# Fitting an antibody to a bacterial DUF1918 protein

The target is a small bacterial protein containing a DUF1918 domain. Its binding site combines an arginine-bearing loop, a largely hydrophobic patch built on strands, and the N-terminus. Our binder is an antibody Fv. All structures and binding changes here are computed predictions, not experimental observations.

Target sequence: MSMQRIRDYYGVPAKRGMRVTVDGKPGVITGTTRGPMHLRVRFDHAPKHTIPAHPTWEVEYNNPETETTP

Starting antibody: VH: EVQLVESGGGLVQPGGSLRLSCVASGFNMIYYYMNWVRQAPGKGLEWLSYISGLFGFTYYADSVKGRFTISRDNAKNSMYLQMNSLRAEDTAVYYCVRLPDDLYDESGELFDSSWGQGTLVTVSS VL: DIVMTQSPLSLPVTPGEPASISCRSSQSLLFDGKNLLDWYLQKPGQSPQLLIYLASNRASGVPDRFSGSGSGTDFTLKISRVEAEDVGVYYCMQSLDPYTFGQGTRLEIK

Here is the predicted structure of the unmutated complex.
């Protein structure tokens, strides 16, 4: 199961492909780093690169189940 | 072409302080973890610390925690190591290093490693 | 802390013969189907260079006589035919939490 260690260690609902906001900037979780064991995020405003982000620092995990309106 | 250039090494007495610098070219540090690794004369490699890219998260090996501080200046594409309370066992060549930090292959460029030539720190009375 | 143990620490070889270096970790390096173990070579007078990443993948420009294998806690670097340019110290490195090098294996021509 991808990213399960991140979820368990940090207590966050992170998974690959999930939309997030990091320090007010929207993006998508593309995976984890190794070594530091953090997230990699592709930000919408800078889509050519991914940037390491700490899983509990200023991250809003955007849950897609809130989209069930007609 | 990726290059890392360390500077600031020298001779210092025990209990003294020294600040190392590393300037990167050929890539932008904001996208990577940057690391310090040292090697005492005739000895193996010891990882010391990392700093994350844009957001600047840090972590330290127990051997240097509380004495060394890693930092960066994004405008200068530079990384630093402030070393305080130096001891004889801190004598080593200090390398500025970009270590592989990607688990997945999506970017393709994060699986490589780059090392500076090192700067010598000698702690002796 | 994850302890990385290499053997042998000194490895004299005859040119043209195979060489094998072992690396063990104090805990499994398997994470999400990948082994977080890299191999480095430090040639005399040079900075370390990456040889193998994620246990078995050759880094760019590394000759195919170098290969890595293993999983979990036990890993092996093999050189199918040692050449004079392969002299140096070989290090394994774990990248699970966050980084630890093995103590190194010095390969020499005898």
């Amino acid at each position: 199961m991808s990213m399960q260690r991140i979820r368990d260690y940090y207590g966050v609902p992170a998974k690959r492909g999930m939309r997030v906001t990091v320090d007010g900037k929207p993006g998508v979780i593309t995976g984890t780093t190794r070594g530091p064991m953090h997230l990699r995020v592709r930000f919408d405003h800078a889509p050519k690169h991914t940037i390491p982000a700490h899983p509990t620092w200023e991250v809003e995990y955007n849950n897609p189940e809130t989209e069930t309106t007609p | 072409e990726v290059q890392l250039v360390e500077s600031g090494g020298g001779l210092v007495q025990p209990g003294g302080s020294l600040r190392l610098s590393c300037v990167a070219s050929g890539f932008n540090m904001i996208y990577y973890y940057m690391n310090w690794v040292r090697q005492a004369p005739g000895k193996g490699l010891e990882w010391l610390s990392y700093i994350s890219g844009l957001f600047g998260f840090t972590y330290y090996a127990d051997s240097v925690k509380g004495r060394f501080t890693i930092s960066r200046d994004n405008a200068k594409n530079s990384m630093y190591l402030q070393m305080n309370s130096l001891r004889a066992e801190d004598t080593a060549v200090y390398y500025c290093v970009r270590l592989p930090d990607d688990l997945y292959d999506e970017s393709g460029e994060l699986f490589d490693s780059s090392w500076g030539q090192g700067t010598l720190v000698t702690v002796s009375s | 802390d994850i302890v990385m143990t290499q053997s042998p620490l000194s490895l004299p070889v005859t040119p043209g013969e195979p060489a094998s270096i072992s690396c063990r970790s104090s805990q499994s390096l398997l994470f999400d189907g990948k082994n977080l173990l890299d191999w480095y070579l430090q040639k005399p007078g040079q900075s370390p260079q990456l040889l193998i990443y994620l246990a078995s993948n050759r880094a760019s420009g590394v000759p195919d006589r170098f290969s890595g294998s293993g999983s979990g806690t036990d890993f092996t670097l093999k050189i199918s035919r040692v050449e004079a340019e392969d002299v140096g110290v070989y290090y394994c490195m774990q990248s699970l939490d966050p980084y630890t090098f093995g103590q190194g294996t010095r390969l020499e021509i005898k």

Residues are numbered sequentially along each chain, not by an antibody scheme. At the start, heavy-chain CDR-H2 covers the patch around target I51 and W57, while CDR-H3 and the light chain surround target R34. Each mutant is built on the template, meaning the best design so far, and compared with it.

## 1. Heavy-chain Y31A + L103Q + Y104S

Carrying heavy-chain Y31A + L103Q + Y104S, the modelled complex appears less stable than the template. In CDR-H1, alanine keeps the backbone hydrogen bond to target R40 but loses tyrosine's packing against H49 and I51. In CDR-H3, Q103 and S104 form new hydrogen bonds, while packing against target R16 and G31 disappears. No single mutation can be blamed.

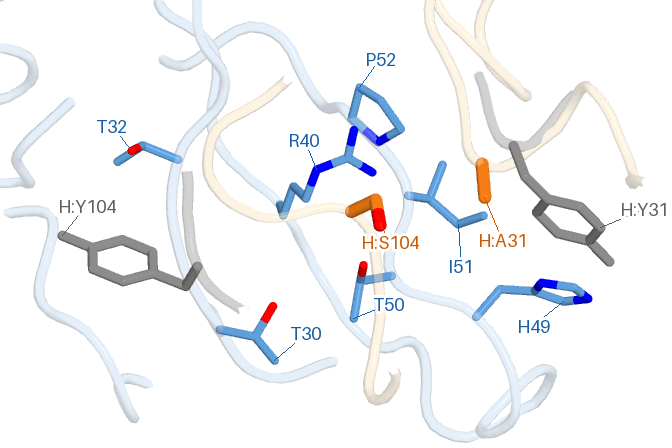
Heavy-chain Y31A and Y104S near target R40, H49, T50 and I51, with old side chains gray, new ones orange and target residues blue. Only one of the repeated predictions is pictured each time, with dashes for its possible hydrogen bonds; the text goes by what most predictions agree on, which may be fewer bonds.

## 2. Light-chain L54W

Light-chain L54W brings a predicted loss of affinity. This CDR-L2 leucine rests against target R34, whereas tryptophan only grazes it, and heavy-chain D102 loses its backbone hydrogen bond to that arginine. The bulky ring probably fits poorly here.

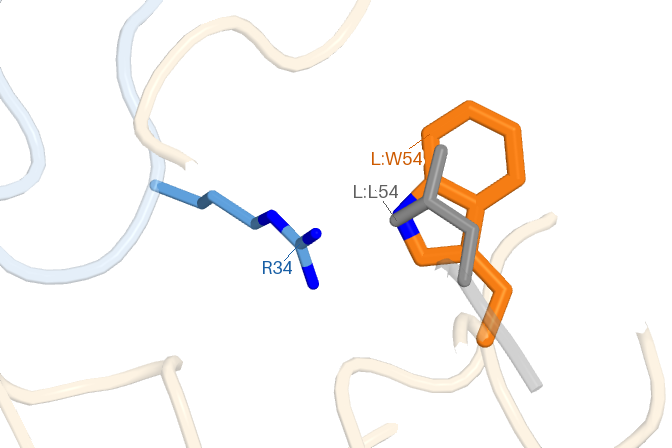
Light-chain L54W beside target R34.

## 3. Heavy-chain N28S + E106D + F111N

With heavy-chain N28S + E106D + F111N, predicted association is favored over the template. Neither S28 nor D106 holds a steady contact. In CDR-H3, however, N111 hydrogen-bonds to target R34, which phenylalanine did not engage, and heavy-chain Y33 gains a bond to target T33. An amide oxygen suits arginine, though this mutant cannot apportion the credit. All three mutations enter the template.

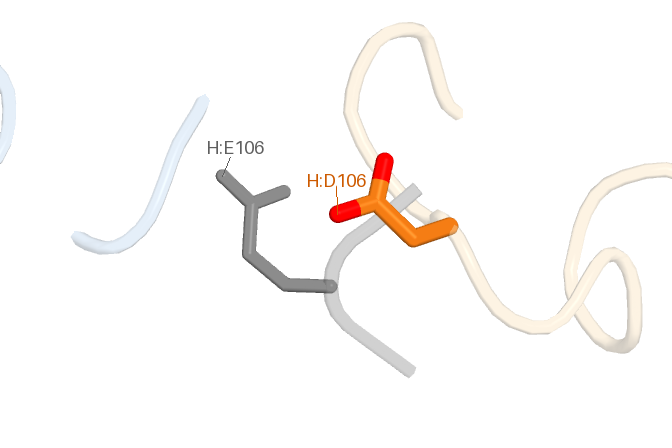
Heavy-chain E106D, with the old binder laid onto the new pose and no target residue close enough to draw.

## 4. Heavy-chain F57Y

With heavy-chain F57Y, the computed complex looks about as stable as the template. The CDR-H2 ring still lies against target A53, H54 and W57, adding contact with H38 and a hydrogen bond to the H54 backbone. That bond may merely repay the cost of taking the hydroxyl out of water. The template keeps phenylalanine.

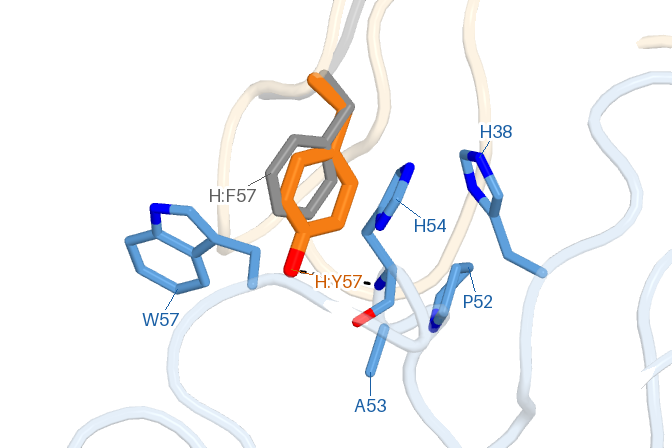
Heavy-chain F57Y among target H38, A53, H54 and W57.

## 5. Heavy-chain Y32P + Y50I + L103F

Heavy-chain Y32P + Y50I + L103F leaves predicted affinity about level. P32 makes no lasting contact, and I50 keeps target P36 but releases H38, while heavy-chain Y59 picks up both. F103 trades target R34 for packing against S2 and a backbone bond with T32. Gains and losses may cancel, and the template stays.

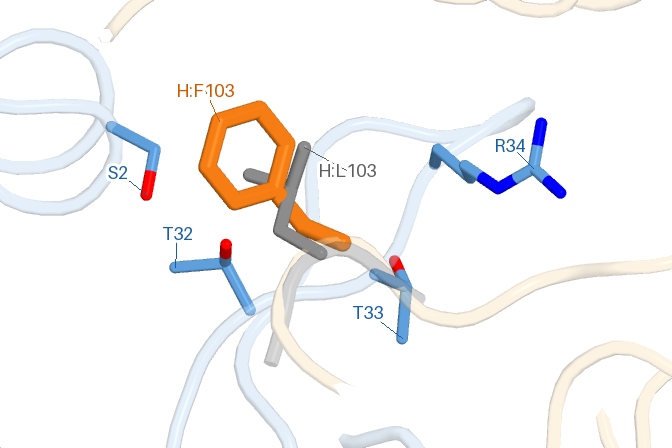
Heavy-chain L103F near target S2, T32, T33 and R34.

## 6. Heavy-chain Y31S

For heavy-chain Y31S, predicted association is disfavored relative to the template. Serine preserves the backbone bond to target R40 but, like alanine earlier, gives up H49 and I51. Because this mutation comes alone, it suggests that the ring's packing matters.

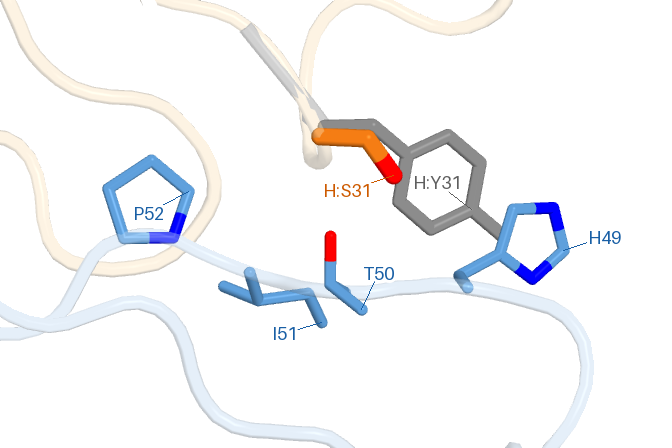
Heavy-chain Y31S beside target H49, T50, I51 and P52.

## 7. Heavy-chain Y31N

Carrying heavy-chain Y31N, the modelled complex appears far less stable than the template. Asparagine only brushes target I51, losing both the H49 packing and the backbone bond to R40. A short polar amide seems a poor substitute for a broad aromatic face.

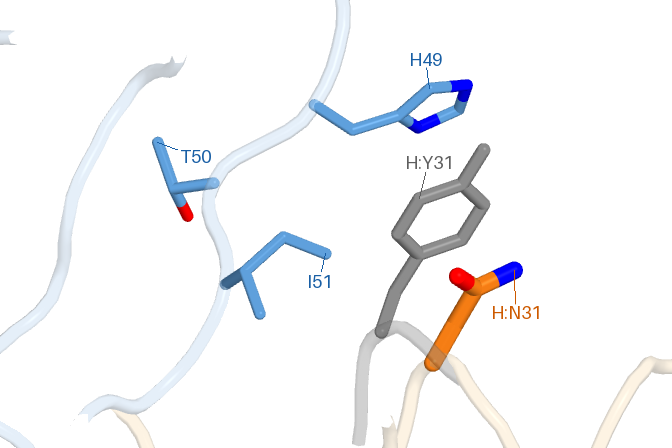
Heavy-chain Y31N beside target H49, T50 and I51.

## 8. Heavy-chain Y32S + Y33R + L103R

Heavy-chain Y32S + Y33R + L103R causes a large predicted loss of affinity. In the template, Y33 nestles among target T33, P36, H38 and P52, hydrogen-bonding to T33 and H38. Neither new arginine makes much contact, and S32 holds none. The pose shifts, and heavy-chain Y31 loses its grip too. Both the missing ring and added positive charge near target R34 and R40 could contribute.

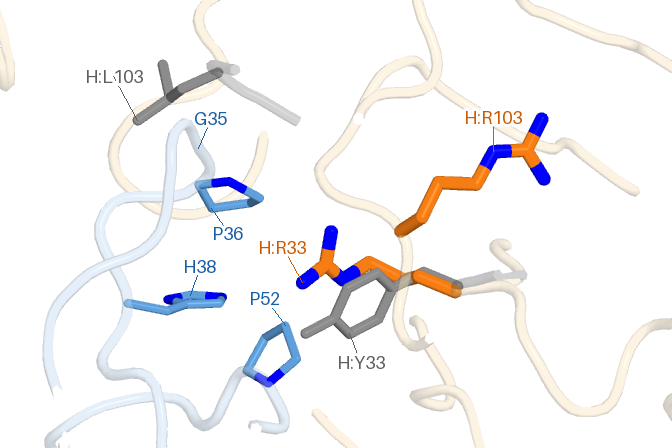
Heavy-chain Y33R and L103R with target G35, P36, H38 and P52, the old binder laid onto the new pose.

## 9. Heavy-chain G53Q

With heavy-chain G53Q, predicted association is strongly disfavored relative to the template. This CDR-H2 glycine has no steady target contact, and the mutant cannot be placed reliably on the target, so contacts offer no explanation. The loop may need glycine's small size or backbone freedom.

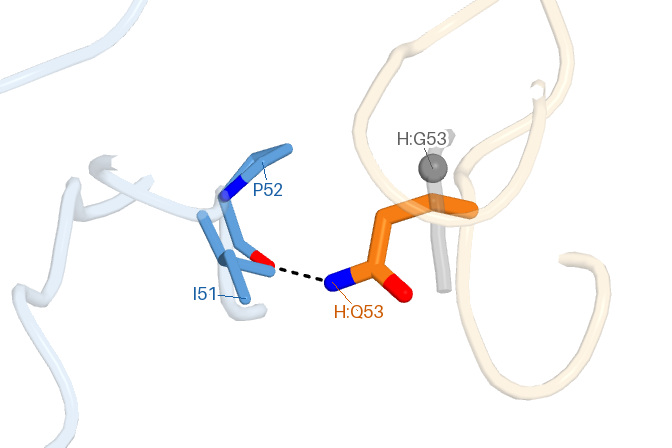
Heavy-chain G53Q near target I51 and P52.

## 10. Heavy-chain L54V

Carrying heavy-chain L54V, the complex is predicted to be about as stable as the template. Valine still meets target I51, so a smaller hydrophobic side chain seems sufficient. Heavy-chain Y31 loses its backbone bond to target R40 without evident cost. The template retains leucine.

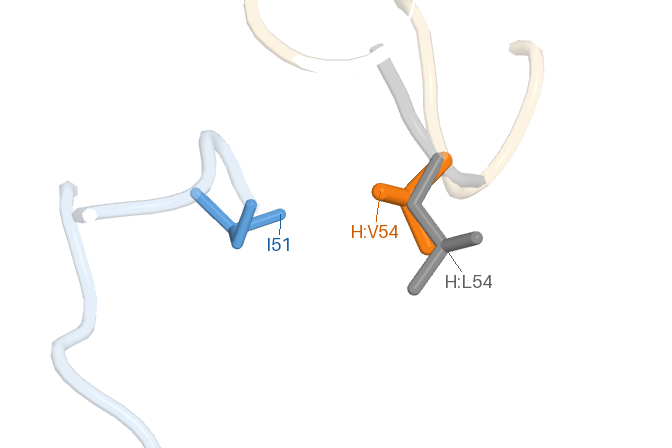
Heavy-chain L54V beside target I51.

## 11. Heavy-chain Y50S + D102E + light-chain F31L

Heavy-chain Y50S + D102E + light-chain F31L lowers predicted affinity. S50 abandons target P36 and H38, although heavy-chain Y59 steps in. E102 keeps the salt bridge to target R40 but loses the backbone bond to R34. Light-chain L31 keeps target R5 and exchanges I6 and M37 for M1 and S2. The effects cannot be separated here.

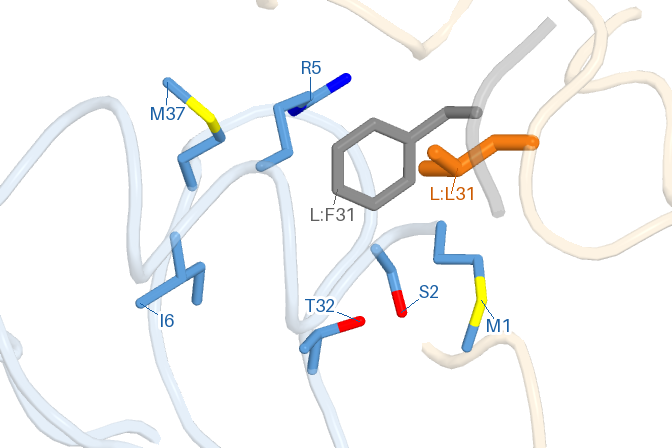
Light-chain F31L among target M1, S2, R5, I6 and M37.

## 12. Heavy-chain Y104D

For heavy-chain Y104D, computed association is favored over the template. Aspartate gives up tyrosine's packing against target R16, G31 and T32 and scarcely reaches M1. Meanwhile, heavy-chain D101 gains a backbone bond to target R40 as heavy-chain Y31 loses its own. These contacts do not readily explain the gain, though extra negative charge may suit this arginine-rich surface. Y104D joins the template.

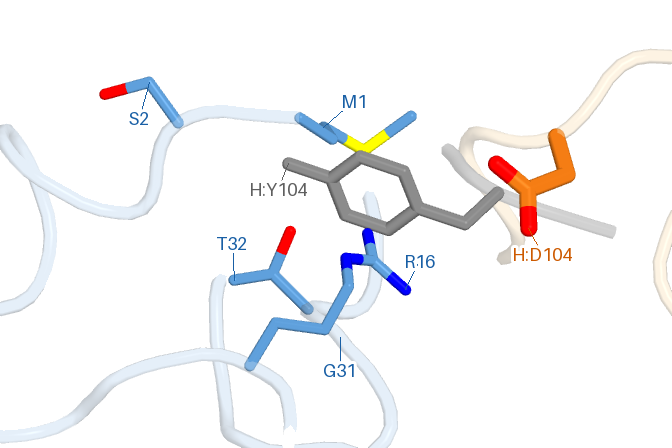
Heavy-chain Y104D with target M1, R16, G31 and T32.

## 13. Heavy-chain N111G

With heavy-chain N111G, the modelled complex appears less stable than the template. Removing the amide removes its hydrogen bond to target R34, and a new backbone bond from heavy-chain L110 to that arginine apparently does not compensate. This supports a role for asparagine, although glycine may also loosen the loop.

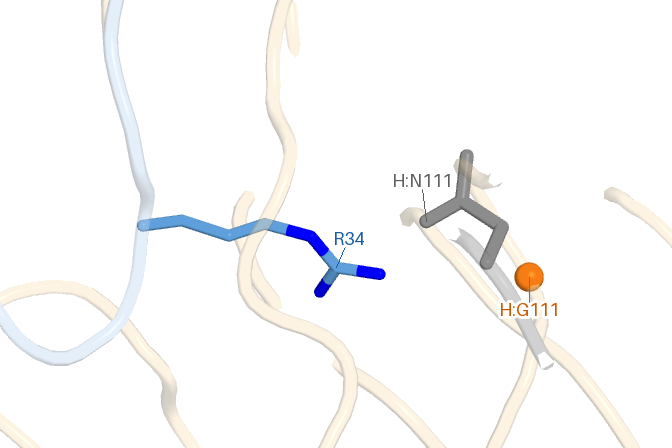
Heavy-chain N111G beside target R34.

## 14. Light-chain F31L

On its own, light-chain F31L yields a predicted gain in affinity. This CDR-L1 position keeps target R5 and swaps M37 for M1 and S2, while light-chain D32 gains a bond to the S2 backbone. Leucine may let the target's N-terminus settle closer. The loss in mutant 11 therefore probably comes from its heavy-chain mutations, though the templates differ. F31L is carried forward.

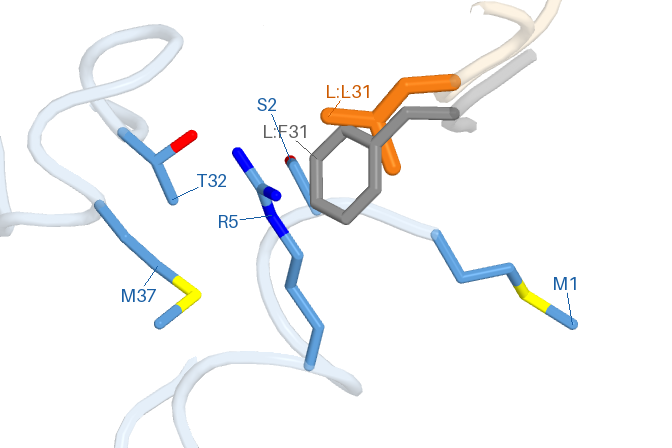
Light-chain F31L with target M1, S2, R5 and M37.

## 15. Light-chain D38Y

For light-chain D38Y, predicted association is strongly disfavored relative to the template. Aspartate's salt bridge with target R34 becomes a hydrogen bond from neutral tyrosine, and heavy-chain D101 loses its packing against target T33 and backbone bond to R40. Lost charge is the likely cause, perhaps compounded by bulk.

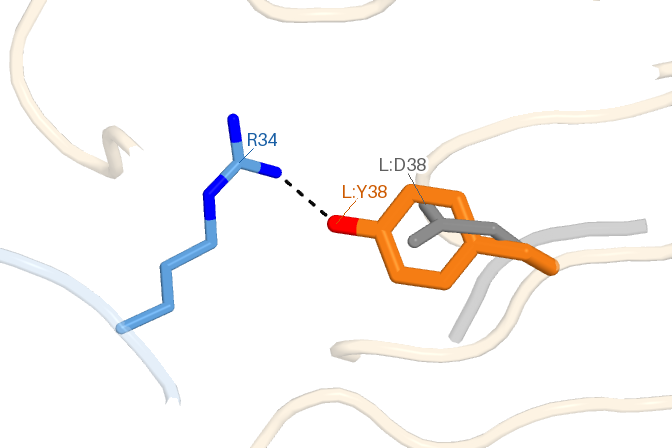
Light-chain D38Y beside target R34.

## What this target wants from a binder

The best design is mutant 14, carrying heavy-chain N28S + Y104D + E106D + F111N and light-chain F31L. It is predicted to bind far better than the starting antibody, with a confidently modelled interface.

Final antibody: VH: EVQLVESGGGLVQPGGSLRLSCVASGFSMIYYYMNWVRQAPGKGLEWLSYISGLFGFTYYADSVKGRFTISRDNAKNSMYLQMNSLRAEDTAVYYCVRLPDDLDDDSGELNDSSWGQGTLVTVSS VL: DIVMTQSPLSLPVTPGEPASISCRSSQSLLLDGKNLLDWYLQKPGQSPQLLIYLASNRASGVPDRFSGSGSGTDFTLKISRVEAEDVGVYYCMQSLDPYTFGQGTRLEIK

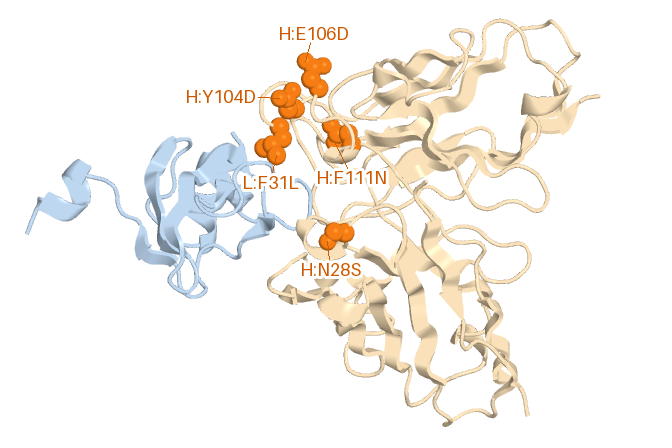
The whole final complex, with the target pale blue, the binder pale orange and side chains that differ from the start as orange spheres.

The predictions favor a snug, acidic setting for the target's arginines. Target R34 takes a carboxylate from light-chain D38, hydrogen bonds from heavy-chain N111 and light-chain S95, and aliphatic packing from light-chain L36 and L54. Heavy-chain D101 and D102 pair with target R40, and aspartate beats tyrosine at nearby heavy-chain position 104.

Elsewhere, they favor keeping the heavy-chain aromatics: Y31 against target H49 and I51 and, on less direct evidence, Y33 against P36 and H38. Heavy-chain F55 covers the hydrophobic patch but is untested. Heavy-chain position 57 accepts phenylalanine or tyrosine, and 54 accepts leucine or valine. Beside the target's N-terminus, light-chain position 31 prefers leucine to phenylalanine.

The predictions argue against small side chains at heavy-chain 31, glutamine in place of heavy-chain G53, glycine at heavy-chain 111, and bulky rings at light-chain 38 or 54. Extra contacts alone do not guarantee better predicted binding.